# Substitutions in a minibinder against gas vesicle protein K

The target is gas vesicle protein K from Bacteria candidate phyla, or possibly one domain of it.

Target sequence: MRELEALRTELERRVAAETPRWNADPEDVQRSVAKLVLTLVDFLRKLFEKQAIRRMEAGTLTPKETEALGLALMRLEETIRDLARRFDLAPEDLKLDLGPLGRLS

Starting binder sequence: SPAEEYAEIAEALRALAESFVALIRESGRPRSGESGREYALELIRAFFEELLRYFGSDPELREIILEIYDIFISAIQQ

This is the structural model for those sequences.
């Protein structure tokens, strides 16, 4: 419940920061939407990475599974950066601060 | 296995992100008379439709996706 409220507050803030640009130019809308979408995708990547680390620490992954998962997460991160660059977005533009992401239970 | 499942989810999310960015670029512009806000809503709806197409068969993921979608739509319509 508190995690969802923190996510709602932060996403609302991010959307409000973008809406002034939506009346000027279609490319500004495209960039804003890409920014919001890539921010969410990057957030999900970090959640998956955290869950993967939990599994590795619990010893439930083989070395081969760990390598395959790590490669997939690295490719996702690289793709997010590449897509962000197409819209002139810096890595800082995609950061989402929700406080302790480990409170999901 | 959970690790294989997470790797598949990560690859699907990567493919979805690439596909959506291509869709934005190919869509071009708002329709005649459409505001920028309406255009943004259209693009966001398209993204969440794709997200649900990839992950909507998993009930837990579907619930999370729909909650995030509601947040985006509500914030944009303010």

All structures here are computed rather than measured, as is every judgment that a change strengthens, weakens or preserves binding.

## Mutant 1: R14->L

R14->L, in the binder's first helix, is predicted to impair binding. Leucine lies against target R75, L76 and T79, just as arginine does, while binder P2 and A7 lose their contacts with target R55 and L69. The local contacts do not explain the result. The starting design remains the parent.

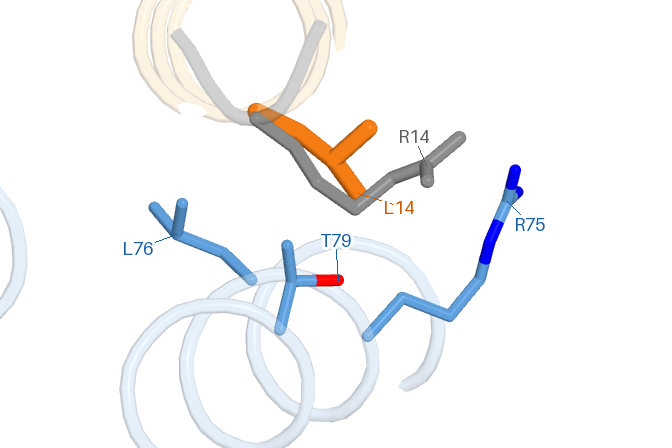
R14->L beside target R75, L76 and T79, with the old side chain in gray, the new one in orange and target residues in blue. Only one of the repeated predictions is pictured each time, with dashes for its possible hydrogen bonds; a bond that most other predictions lack is treated as absent in the text.

## Mutant 2: Q78->I

Q78->I leaves predicted binding about the same. Neither side chain makes a lasting contact from the binder's C-terminal tip, so the added hydrophobic surface apparently has nothing to cover. The parent is kept.

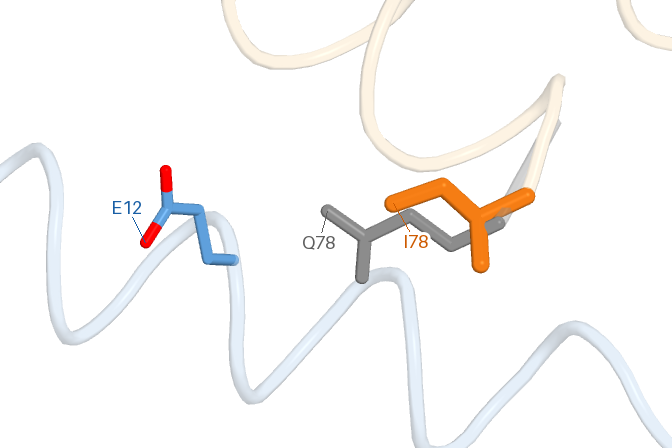
Q78->I, shown with target E12.

## Mutant 3: A7->R/E18->R/I24->V/F47->L

This combination is strongly disfavored by the calculation and is dropped. In the first helix, R7 trades target L69 for A68, R18 stays on target T79, and V24 keeps the backbone hydrogen bond to target Q30 but no longer reaches A34. In the second, L47 holds target V37 but releases V41. Binder R25 also loses its hold on target R86 and F87. Thinner hydrophobic packing and extra positive charge near target arginines may both contribute.

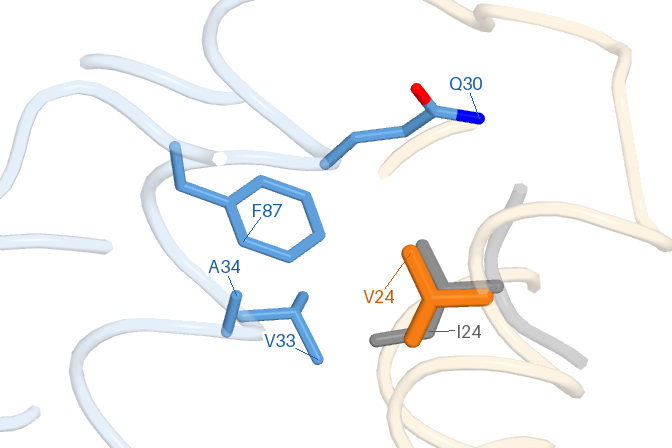
I24->V among target Q30, V33, A34 and F87.

## Mutant 4: A7->W/A10->E/R29->L/A40->F

The calculation gives these substitutions a large loss, and the parent stands. In the first helix, W7 leaves target L69 for A68, L71 and A72, while E10 reaches target R45 but approaches the like charge of E49. L29, in the loop, meets target P26, E27 and Q30, and F40, in the second helix, extends from target W22 to S32, V33 and L36. Despite the added contacts, replacing small alanines may crowd the helices, though no single substitution can be blamed.

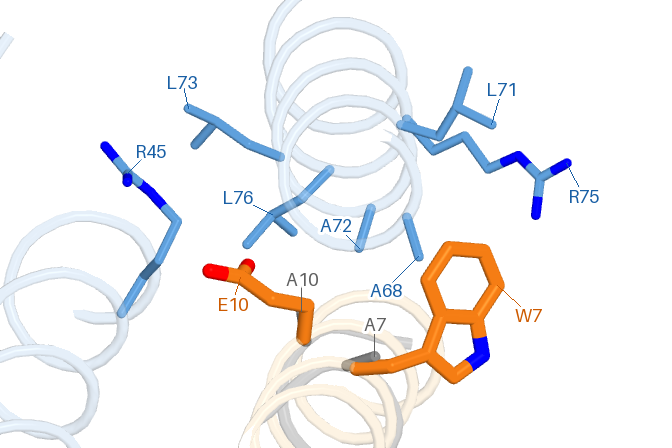
A10->E and A7->W with target R45, A72 and neighboring residues.

## Mutant 5: Y39->S

Y39->S is computed to be roughly neutral and is not adopted. The second-helix tyrosine rests on target V29 and Q30 and hydrogen-bonds to the latter, whereas serine only grazes V29. Those tyrosine contacts seem to be dispensable.

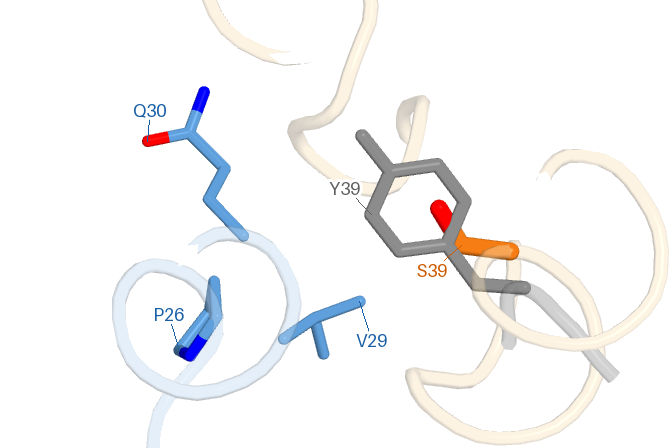
Y39->S near target P26, V29 and Q30.

## Mutant 6: E18->Y/L43->M/Y54->E/E67->R

This mutant is predicted to bind better and becomes the parent. In the first helix, Y18 adds target L83 to the glutamate's contact with T79. In the second, M43 meets target V33 as leucine does, and position 54 remains without a steady partner. R67, in the third, newly touches target L4. Binder Y6 also shifts from target L69 toward F48 and A52. An aromatic ring covering L83 is a plausible benefit, but the credit belongs to the set.

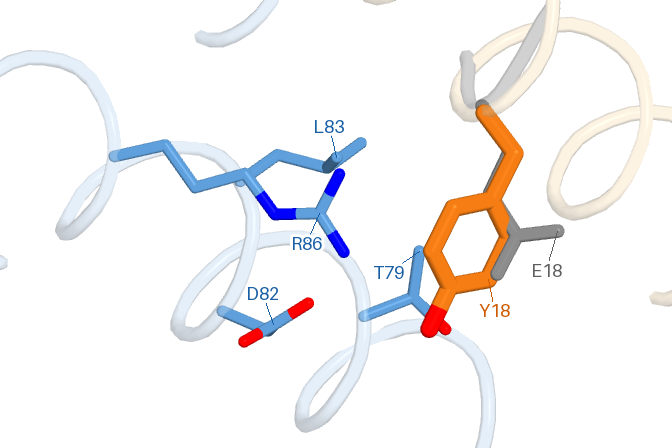
E18->Y alongside target T79, D82, L83 and R86.

## Mutant 7: R14->A

R14->A makes little difference to predicted binding, and the parent is retained. Alanine gives up target R75 but still touches L76 and T79, and binder Y18 gains a hydrogen bond to target R86. Arginine thus appears unnecessary here, so its removal alone is unlikely to explain the predicted loss with leucine.

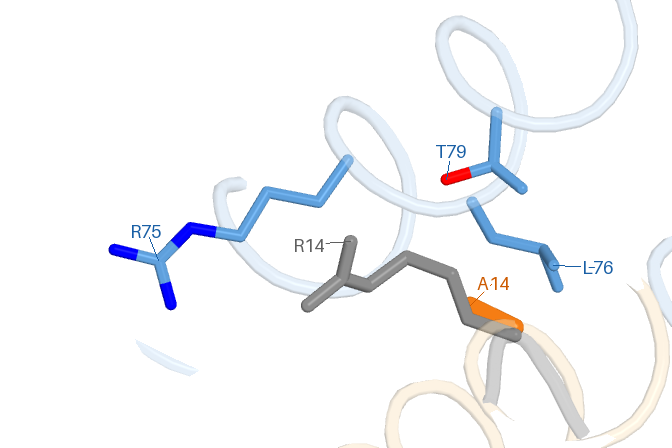
R14->A facing target R75, L76 and T79.

## Mutant 8: I9->Y

I9->Y brings a predicted gain and is carried forward. Both side chains reach target F48 from the first helix, but tyrosine offers a broad ring that may suit the phenylalanine better. Binder F55 now also meets target F48, binder E5 forms a salt bridge with target R55, and binder G36 makes a backbone hydrogen bond to target N23. The substitution is responsible, although part of its effect may be indirect.

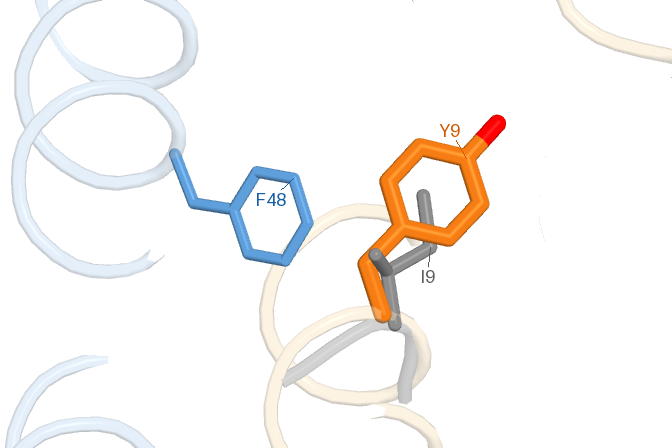
I9->Y next to target F48.

## Mutant 9: F48->T

Predicted binding is essentially unchanged by F48->T, in the binder's second helix. Threonine loses the ring's contact with target L40, but binder F72 takes up that leucine, which may compensate. The parent keeps its phenylalanine.

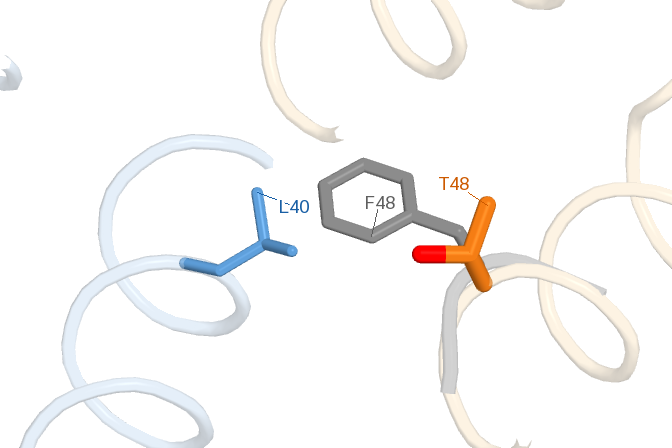
Binder F48->T with target L40.

## Mutant 10: Y39->H

The calculation neither favors nor disfavors Y39->H, and tyrosine stays. The parent's ring covers target V29 and V33, while histidine merely brushes V29. As with serine, reduced contact from this position seems to cost little.

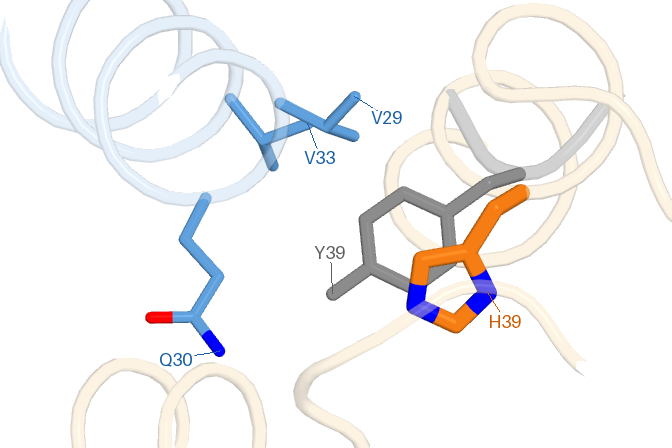
Y39->H beside target V29, Q30 and V33.

## Mutant 11: E5->D

E5->D is predicted to bind about as well as the parent, which is kept. The shorter acid, near the start of the first helix, loses the salt bridge to target R55. That ion pair probably contributes little, as is common where water competes for both charges.

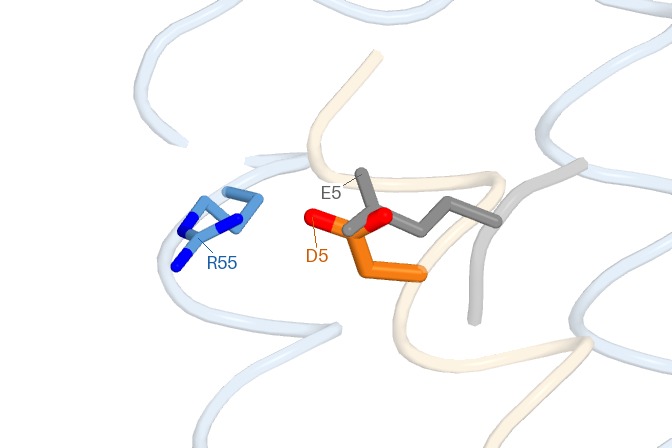
E5->D and target R55.

## Mutant 12: E11->F/R29->D/G36->F

Together these substitutions are computed to be unfavorable and are set aside. F11, in the first helix, still touches target A72 but cannot form the salt bridge with R75. D29 loses the loop's contact with target P26. F36, in the second helix, exchanges a backbone hydrogen bond to target N23 for packing on V29, and binder A40 parts from target W22. Bulk in place of glycine may pry this end away, but the effects cannot be separated.

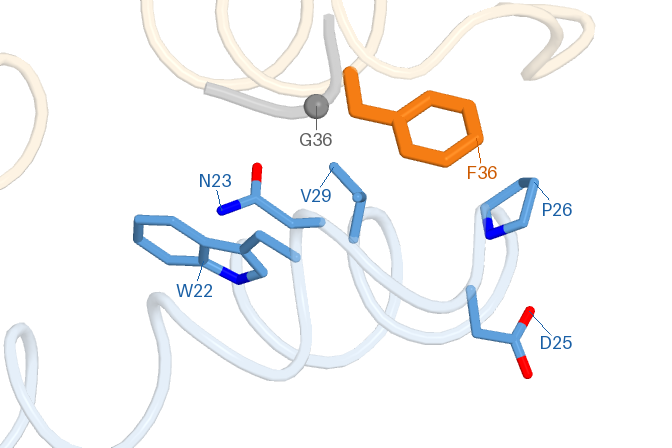
G36->F near target W22, N23, D25, P26 and V29.

## Mutant 13: M43->Q

M43->Q produces no clear predicted change and is not retained. In this parent the second-helix methionine only skims target V33, and glutamine does likewise. So light a contact apparently tolerates a polar side chain.

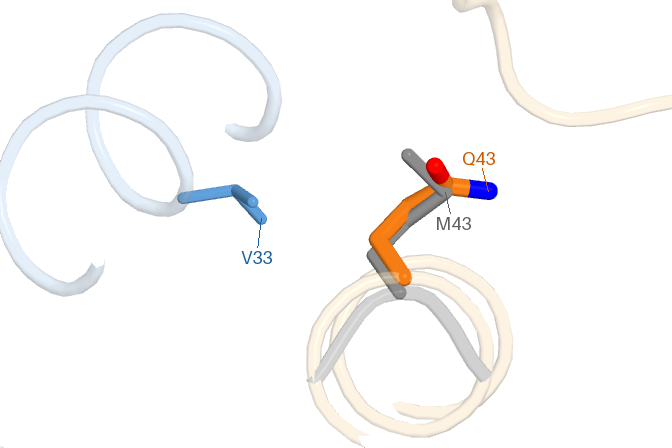
M43->Q close to target V33.

## Mutant 14: A17->K/F47->T/L51->A

This mutant is predicted to bind far worse, so the parent stays. K17, in the first helix, loses alanine's contact with target V41 and hardly reaches L76 and T79. In the second helix, F47 spans target V37, L40 and V41, whereas threonine just grazes L40, and A51 lets go of target L44. The set probably strips a central hydrophobic patch while placing a charge beside it.

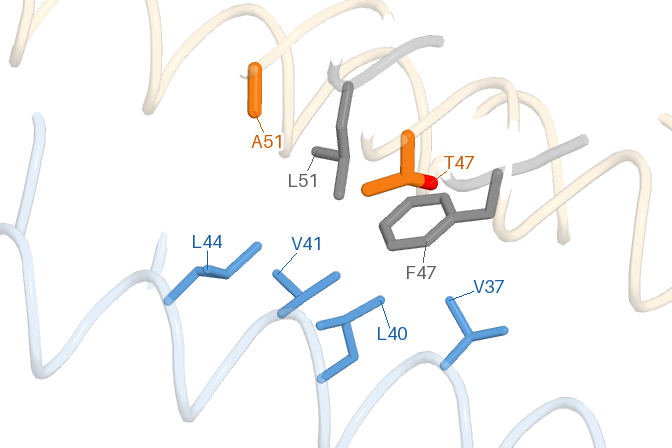
F47->T and L51->A opposite target V37, L40, V41 and L44.

## Mutant 15: E4->D/R29->F/F72->M

The calculation favors this combination, which becomes the parent. In the third helix, F72 touches target L11, while the flexible M72 also reaches V15, L36 and L40. In the loop, F29 adds target V29 to the contact with P26. D4, in the first helix, comes near the like-charged target E65, where glutamate has no steady contact, and binder E5 loses its salt bridge. Broader hydrophobic packing plausibly outweighs these changes, though no substitution is tested alone.

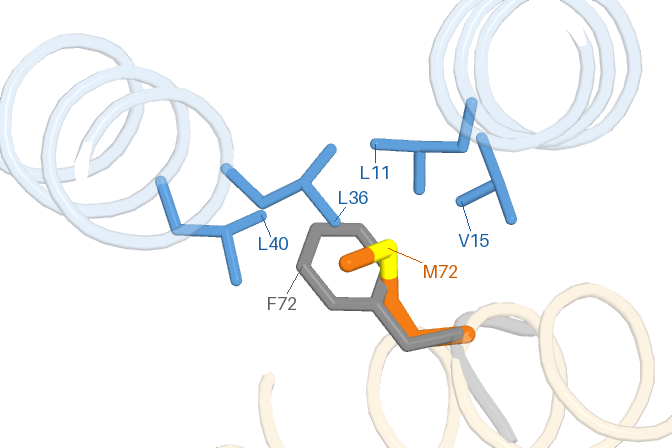
F72->M among target L11, V15, L36 and L40.

## Mutant 16: R14->A

On the new parent, R14->A is computed to be about neutral. Alanine still touches target L76 and T79 but loses the contact with R75 and a hydrogen bond to T79. Binder E11 loses its salt bridge to target R75, while binder Y18 gains a hydrogen bond to target D82. These polar interactions appear replaceable. The parent is unchanged.

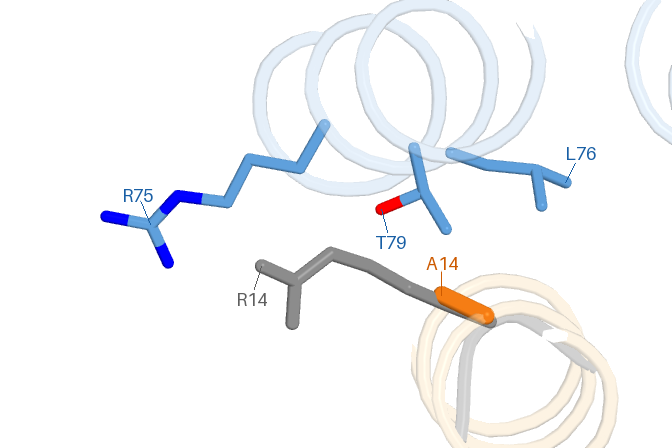
R14->A with target R75, L76 and T79.

## Mutant 17: A17->H

A17->H alone causes a large predicted loss and is discarded. Histidine keeps the alanine's contact with target V41 and adds T79 and I80. The likely problem is that a bulky, polar ring is forced into a tight, largely hydrophobic space. This fits the outcome of the mutant containing K17, and shows that more contacts need not make a better design.

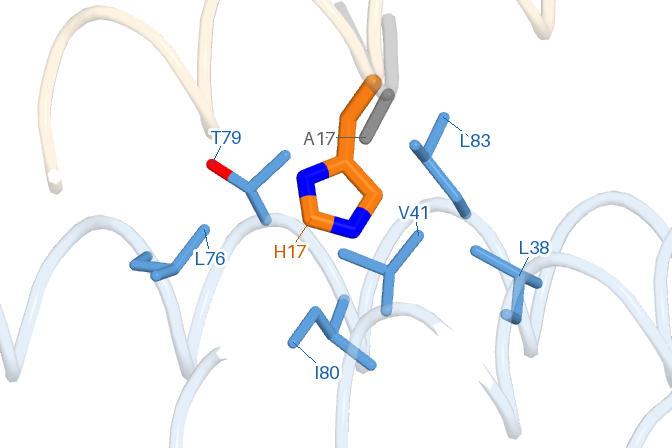
A17->H surrounded by target L38, V41, L76, T79, I80 and L83.

## Mutant 18: Y9->P/A10->F/Y18->L/R25->L

These first-helix substitutions are predicted to impair binding severely and are not kept. The binder shifts on the target, and none of the new residues has a steady contact. Position 9 loses target F48, position 10 loses A72, position 18 loses T79 and L83, and position 25 loses F87 and the hydrogen bond to the R86 backbone. Proline may disrupt the helix and phenylalanine may not fit alanine's space, but the shift obscures their individual roles.

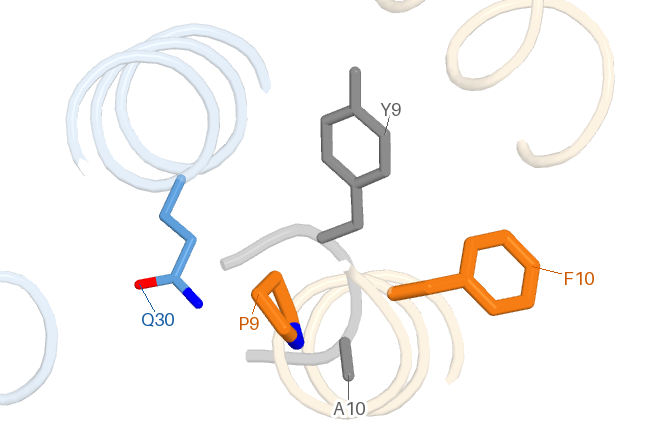
A10->F and Y9->P with target Q30, the old binder laid onto the new pose.

## The final design

The best design is mutant 15, which carries E4->D/I9->Y/E18->Y/R29->F/L43->M/Y54->E/E67->R/F72->M. It is predicted to bind far better than the starting design, and its interface is modelled with confidence.

Final binder sequence: SPADEYAEYAEALRALAYSFVALIRESGFPRSGESGREYALEMIRAFFEELLREFGSDPELREIILRIYDIMISAIQQ

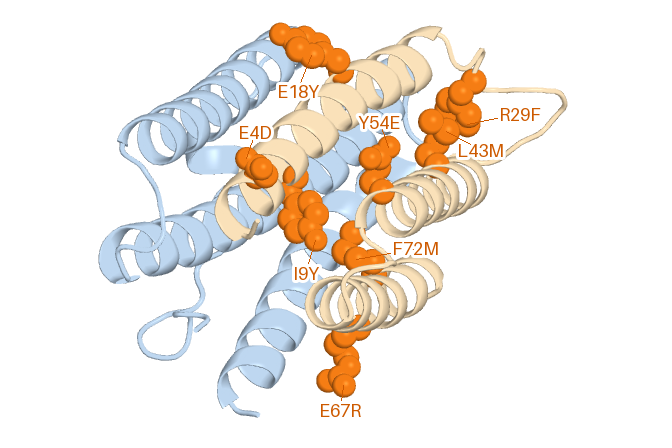
The whole final complex, with the target in pale blue, the binder in pale orange and side chains that differ from the start as orange spheres.

## What this target wants from a binder

The predictions favor close hydrophobic packing along the target's helices. Binder L13, F20, F47 and L51 cover the patch around target V37, L40, V41 and L44, and binder V21 and I24 meet target F87. These contacts persist in the final design, although none of these positions is tested singly. The best-supported improvement is tyrosine at binder position 9, against target F48. Tyrosine at 18, phenylalanine at 29 and methionine at 72 each extend hydrophobic contact, but are favored only as members of combinations.

The predictions also favor a small side chain at binder position 17, beside target V41. Small residues at 7, 10, 36 and 40 look prudent on the weaker evidence of combined substitutions. Binder positions 5, 39, 43, 48 and 78 tolerate the replacements tried, and position 14 accepts arginine or alanine. The salt bridges to target R55 and R75 appear dispensable.

The calculations argue against bulky polar residues at binder position 17 and leucine at 14. More tentatively, they argue against shrinking F47 and L51 or placing proline within the first helix.